User: The target is a YegP family protein from Gemmatimonas sp.

Target sequence: MPGGFDFTIHDNGTFAFSLKSEEGASLLRSETYESKAAAENGIASVQKNSPLDERYELKESSDGRFFFNLKAGNHQVIGTSSLYKTAEDRAVAIELTKACGSAEVVKA

Starting binder: NENFRQIRLLMRILRAYFRLFVSYFRYFRETLRELRETGSEDDRREARRIFRAMMRILARMMQLMAEIRRRIRALQ

Here is the predicted structure of the unmutated complex.
Amino acid sequence: MPGGFDFTIHDNGTFAFSLKSEEGASLLRSETYESKAAAENGIASVQKNSPLDERYELKESSDGRFFFNLKAGNHQVIGTSSLYKTAEDRAVAIELTKACGSAEVVKA
Amino acid sequence: NENFRQIRLLMRILRAYFRLFVSYFRYFRETLRELRETGSEDDRREARRIFRAMMRILARMMQLMAEIRRRIRALQ
């Protein structure tokens, strides 16, 4: 399976998802949701927003690494990326997020 | 040179898209094989979904190639 969304069901009954590249690298991690339906709505929000450049918030960690948040139109963070060593690595990851996150649902 | 850095970054992104396209193409072939064996609606839907994803990836690759070409021409 090339790239897609994975669900996680936590021991406490909460839900999360991640968006993975074709190589299995984590591109985005969601917040925790109280229901599967809420997590599915979060996936739909990623699909809607991931093509839009203005929804990406570029950030740097305190140790100088690079990451990004994907935001919905209401400015809510709907996913946070892994940490990258360079801004170029982050730029590649953003493009992969657009490619993987804007595709039609793979398994959800 | 900043132009060369940007062209190099775009080339790196294009290469990532090419690898993604190859991955989808391999999966598409597998999906077609499954569809041939089962004839199921689920397999047909999956094959169509993967094909559409491949076309979107291809379209983005074409956009990246055009942008790279545009930046190369701006050096002239």

All structures and binding outcomes here are computed, not measured.

The first round changes the binder's Y to F at position 24, R to E at 45 and R to K at 49. Y24 rests on target P2, R49 on target E104, and R45 has no steady partner. Is this predicted to improve on the start?

Expert: Yes, greatly, making it the running best. F24 touches target P2 and A103, K49 only grazes the target, and E45 has no steady partner. The added nonpolar contact may help, but no substitution is isolated.

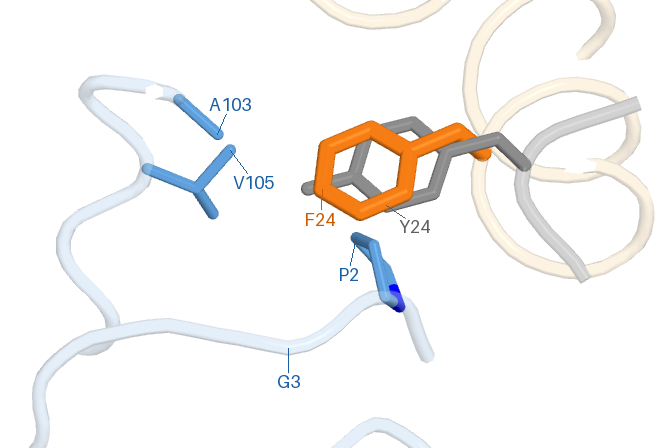
Y to F at 24 near target P2 and A103, with the old side chain gray, the new orange and the target blue. Here and below, any dashes link polar atoms that lie close in one sampled model; the text counts only contacts that most of the models share.

User: Next come R to G at position 19 and F to W at 24. R19 forms salt bridges with target E22 and E23, while F24 touches target P2 and A103. Gain or loss?

Expert: Seemingly a wash in predicted binding, so neither is kept. G19 loses both bridges, while W24 also reaches target V105. The bridges may be dispensable, or offset by new contacts.

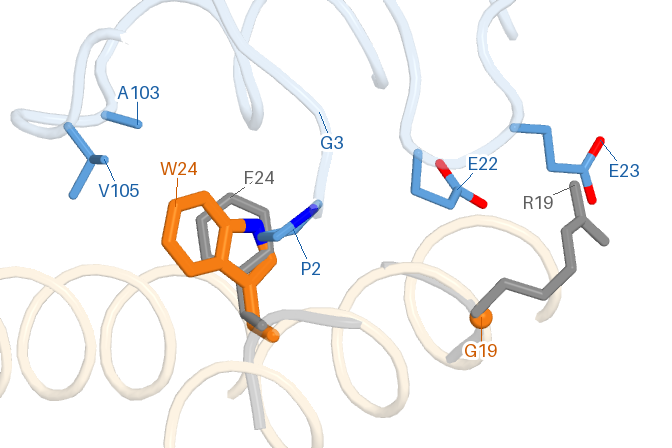
R to G at 19 and F to W at 24, near target E22, E23, P2 and V105.

User: Should Y to L at position 17 and A to V at 59 go forward? Y17 hydrogen-bonds to target E95 and touches target A99; A59 has no steady contact.

Expert: Yes, they greatly boost predicted binding and join the running best. L17 only brushes those residues, and V59 stays clear. Binder F24 gains target V105 and binder R52 bridges to target E104, so a smaller residue at 17 may let the binder settle differently.

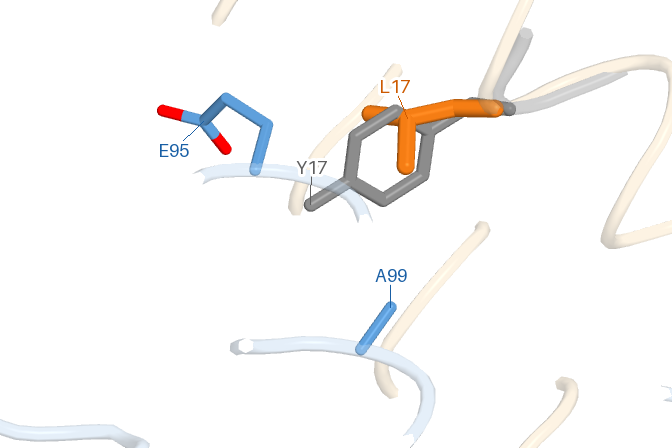
Y to L at 17, near target E95 and A99.

User: Binder L20 lies against target E22 and C100, and I57 grazes target A99. Do L to V at position 20 and I to V at 57 undermine the running best?

Expert: No, they build on it, and this predicted gain becomes the running best. V20 retains only target C100, and V57 still grazes A99. Smaller side chains may fit more comfortably, though the contacts don't show why.

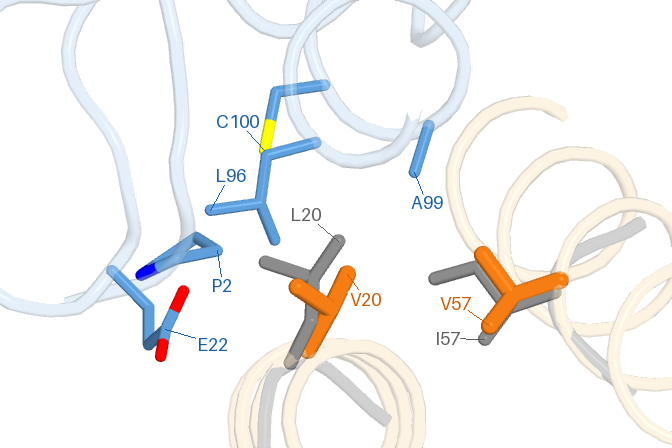
L to V at 20 and I to V at 57, near target E22, A99 and C100.

User: How do R to I at position 12 and A to V at 53 affect recognition? R12 bridges to target D89 and lies on V92; A53 touches target A103.

Expert: Predicted recognition suffers badly, so both are dropped. I12 just brushes target V92, and V53 grazes target A99 and A103. Losing the salt bridge is a plausible cause, though extra bulk at 53 could contribute.

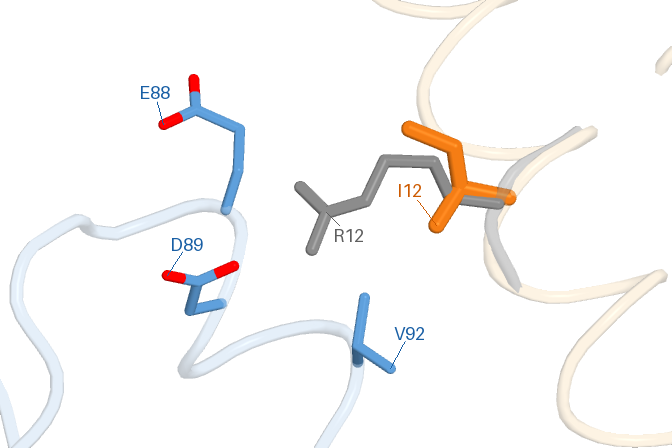
R to I at 12, near target D89 and V92.

User: Do Y to R at position 27, I to L at 50 and R to V at 56 improve on the running best? Y27 touches target P2, I50 grazes target V105, and R56 hydrogen-bonds to target S102.

Expert: No, the prediction is roughly equal, and none is kept. R27 touches target M1 and hydrogen-bonds to P2's backbone, L50 rests on V105, and V56 loses its hydrogen bonds. Gains and losses may cancel.

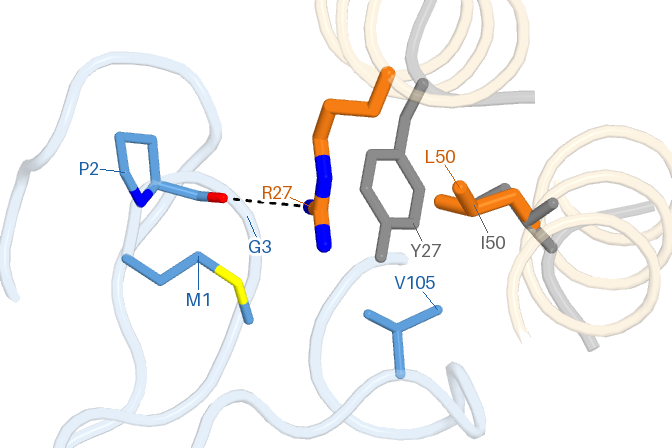
Y to R at 27 and I to L at 50, near target M1, P2 and V105.

User: Are R to H at position 19 and R to T at 56 a gain or a loss? These arginines hold target E22 and E23, and target S102, respectively.

Expert: Seemingly neither in the prediction, so the running best stands. H19 only skims target E22, and T56 skims S102. Both arginines look dispensable, perhaps because water competes for their polar partners.

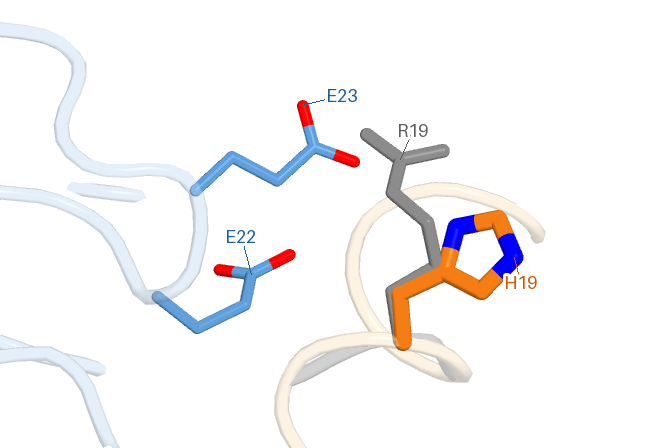
R to H at 19, near target E22 and E23.

User: Should R to E at position 12, V to I at 20 and F to M at 24 go forward? R12 pairs with target D89, V20 touches target C100, and F24 covers target P2 and A103.

Expert: No, they severely undermine predicted binding. E12 puts a negative charge beside target D89, I20 adds target A99, and M24 makes only glancing contacts. Repulsion and the lost ring are both suspects.

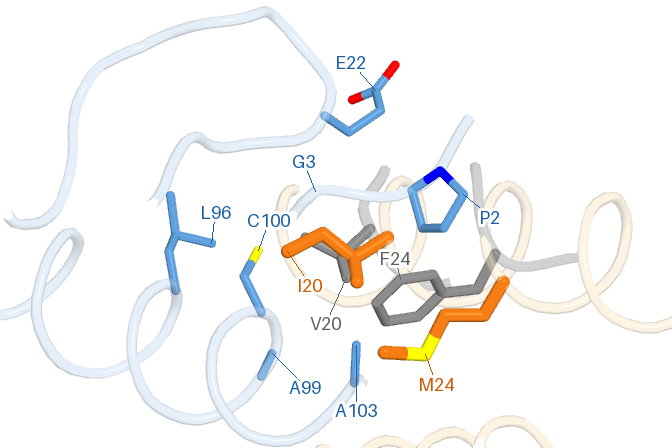
V to I at 20 and F to M at 24, near target C100, A99 and P2.

User: Binder K49 touches target E104, and binder A53 touches target A103. Do K to R at position 49 and A to L at 53 undermine the running best?

Expert: Yes, predicted binding weakens, and both are discarded. R49 bridges to target E104, but binder R52 loses its own bridge there. L53 shifts onto target S102, whose backbone loses a hydrogen bond from binder R56. The larger residues may displace their neighbours.

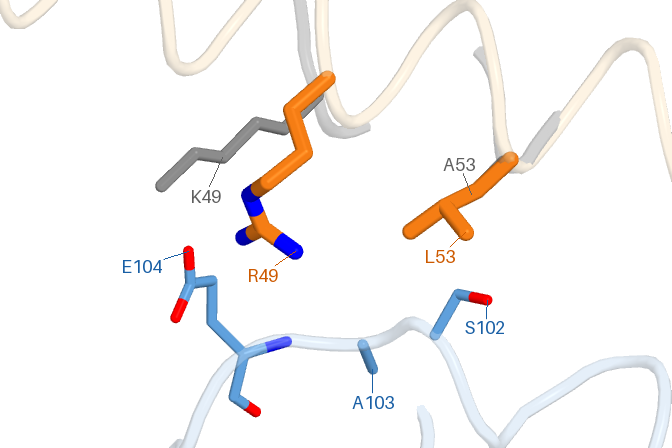
K to R at 49 and A to L at 53, near target S102, A103 and E104.

User: How do F to Y at position 24 and V to A at 59 affect recognition? F24 sits on target P2 and A103; V59 has no steady partner.

Expert: Predicted recognition is essentially unchanged, and neither is kept. Y24 makes the same contacts, and A59 stays clear. This suggests the earlier large gains owed more to the accompanying substitutions, at 45 or 49 and at 17.

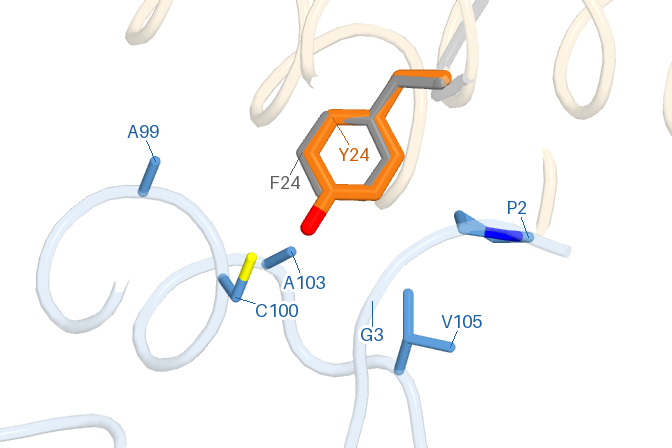
F to Y at 24, near target P2 and A103.

User: Do A to K at position 16, R to H at 19 and F to V at 24 improve on the running best? A16 grazes target V92 and L96, R19 bridges to target E22 and E23, and F24 covers target P2 and A103.

Expert: No, they are a large predicted step backward. K16 bridges to target E23, H19 skims E22, and V24 hardly reaches P2. Since H19 was tolerated before, the long lysine or the missing ring is the likelier cause.

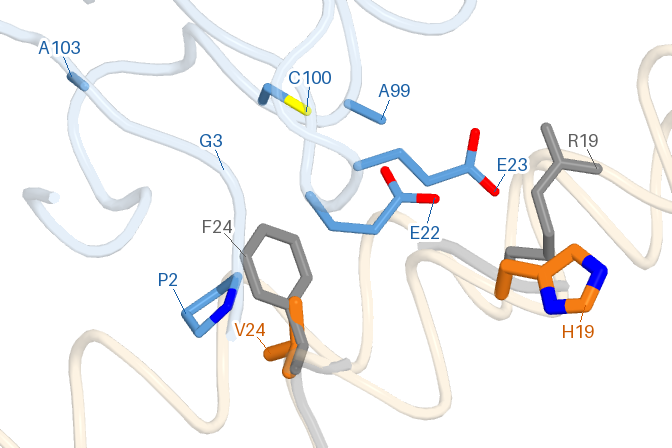
F to V at 24 and R to H at 19, near target P2, A103, E22 and E23.

User: Are R to H at position 5 and R to F at 56 a gain or a loss? R5 bridges to target E88, and R56 hydrogen-bonds to target S102.

Expert: A predicted wash, so neither stays. H5 hydrogen-bonds to target E88, and F56 lies against target P51 and A99. Each replacement finds contacts that may compensate.

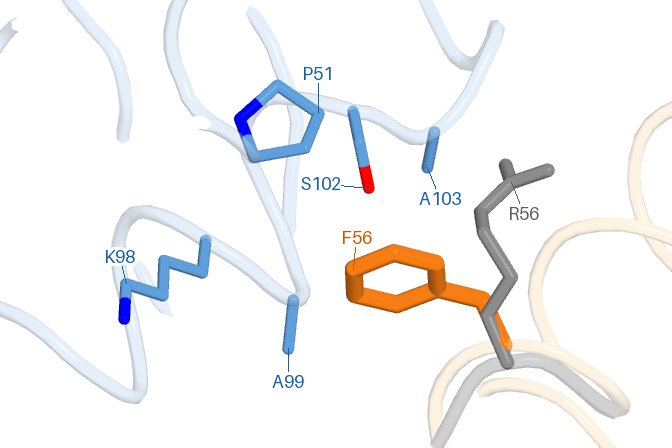
R to F at 56, near target P51, A99 and S102.

User: Should F to Y at position 24 and D to L at 43 go forward? F24 touches target P2 and A103; D43 has no steady contact.

Expert: They are optional, as predicted binding seems unaffected, and are left out. Y24 retains only target P2, and L43 stays off the interface. Either ring apparently serves.

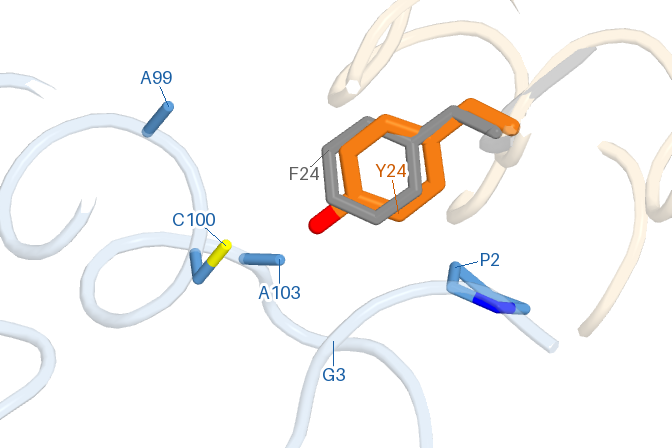
F to Y at 24, with target P2, G3 and A103.

User: Binder L9 rests on target E88 and A91, and binder I13 on target V92 and E95. Do L to R at position 9 and I to Q at 13 undermine the running best?

Expert: Yes, predicted binding falls sharply, and both are rejected. No reliable bound arrangement emerges, so new contacts are unknown. Polar side chains probably spoil a hydrophobic anchor on the target's helix.

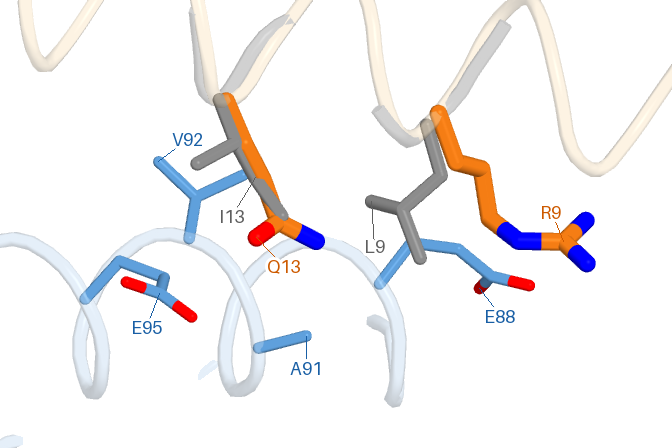
L to R at 9 and I to Q at 13, overlaid on the earlier pose near target E88, A91, V92 and E95.

User: How do R to A at position 12, F to Y at 24 and R to M at 60 affect recognition? R12 bridges to target D89, F24 touches target P2 and A103, and R60 bridges to target E95.

Expert: Predicted recognition suffers greatly, so none is kept. A12 only brushes target V92, Y24 retains P2, and M60 touches target K98 and A99. Y24 was tolerated before, so the lost salt bridges are the likelier cause.

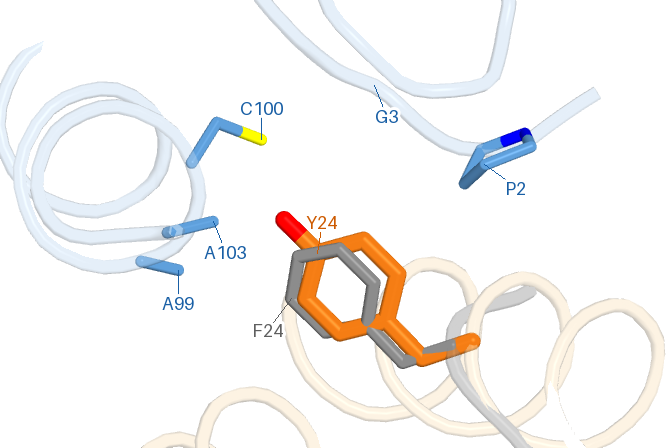
F to Y at 24, near target P2, A99 and A103.

User: Do R to Y at position 19 and S to H at 23 improve on the running best? R19 bridges to target E22 and E23, and S23 touches target E22.

Expert: No, they are a predicted step backward and are dropped. Y19 has no steady partner, while H23 still touches target E22. Losing R19 was tolerated before, so the bulk of either new ring may be responsible.

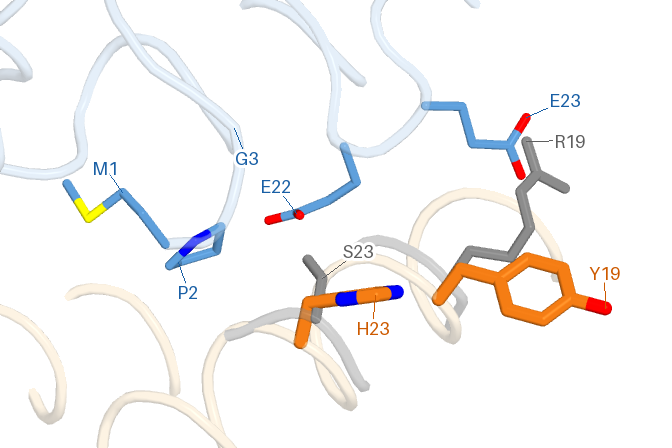
R to Y at 19 and S to H at 23, near target E22 and E23.

User: Which design is best overall?

Expert: The one from round four, predicted to bind far better than the start. It carries L17, V20, F24, E45, K49, V57 and V59.

Final binder: NENFRQIRLLMRILRALFRVFVSFFRYFRETLRELRETGSEDDREEARKIFRAMMRVLVRMMQLMAEIRRRIRALQ

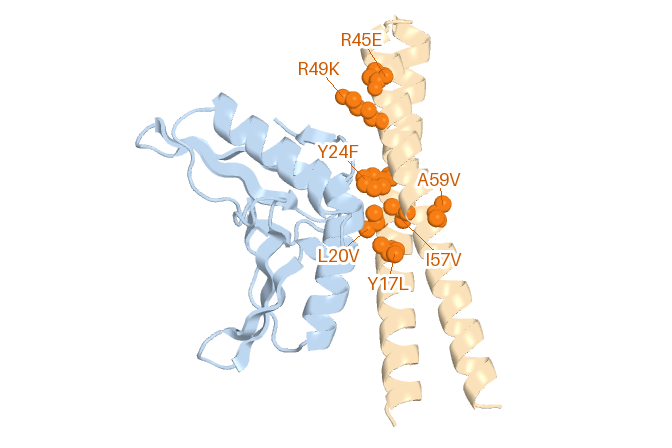
The final complex, target pale blue and binder pale orange, with side chains that differ from the start as orange spheres.

User: What does this target want from a binder?

Expert: The predictions favor hydrophobic binder residues at 9 and 13 against the target helix around A91 and V92, arginine at 12 facing target D89, and an aromatic ring at 24 over target P2. Every variant lacking one of these fares much worse, though always with several substitutions at once.

They also favor leucine over tyrosine at binder position 17, valine at 20 against target C100, and small residues at 16, 23 and 53. Binder R60, paired with target E95, may be worth keeping, whereas the arginines at 5, 19 and 56 look replaceable. The things to avoid appear to be a negative charge beside target D89, polar residues at the hydrophobic anchor, and added bulk where small binder residues already meet the target.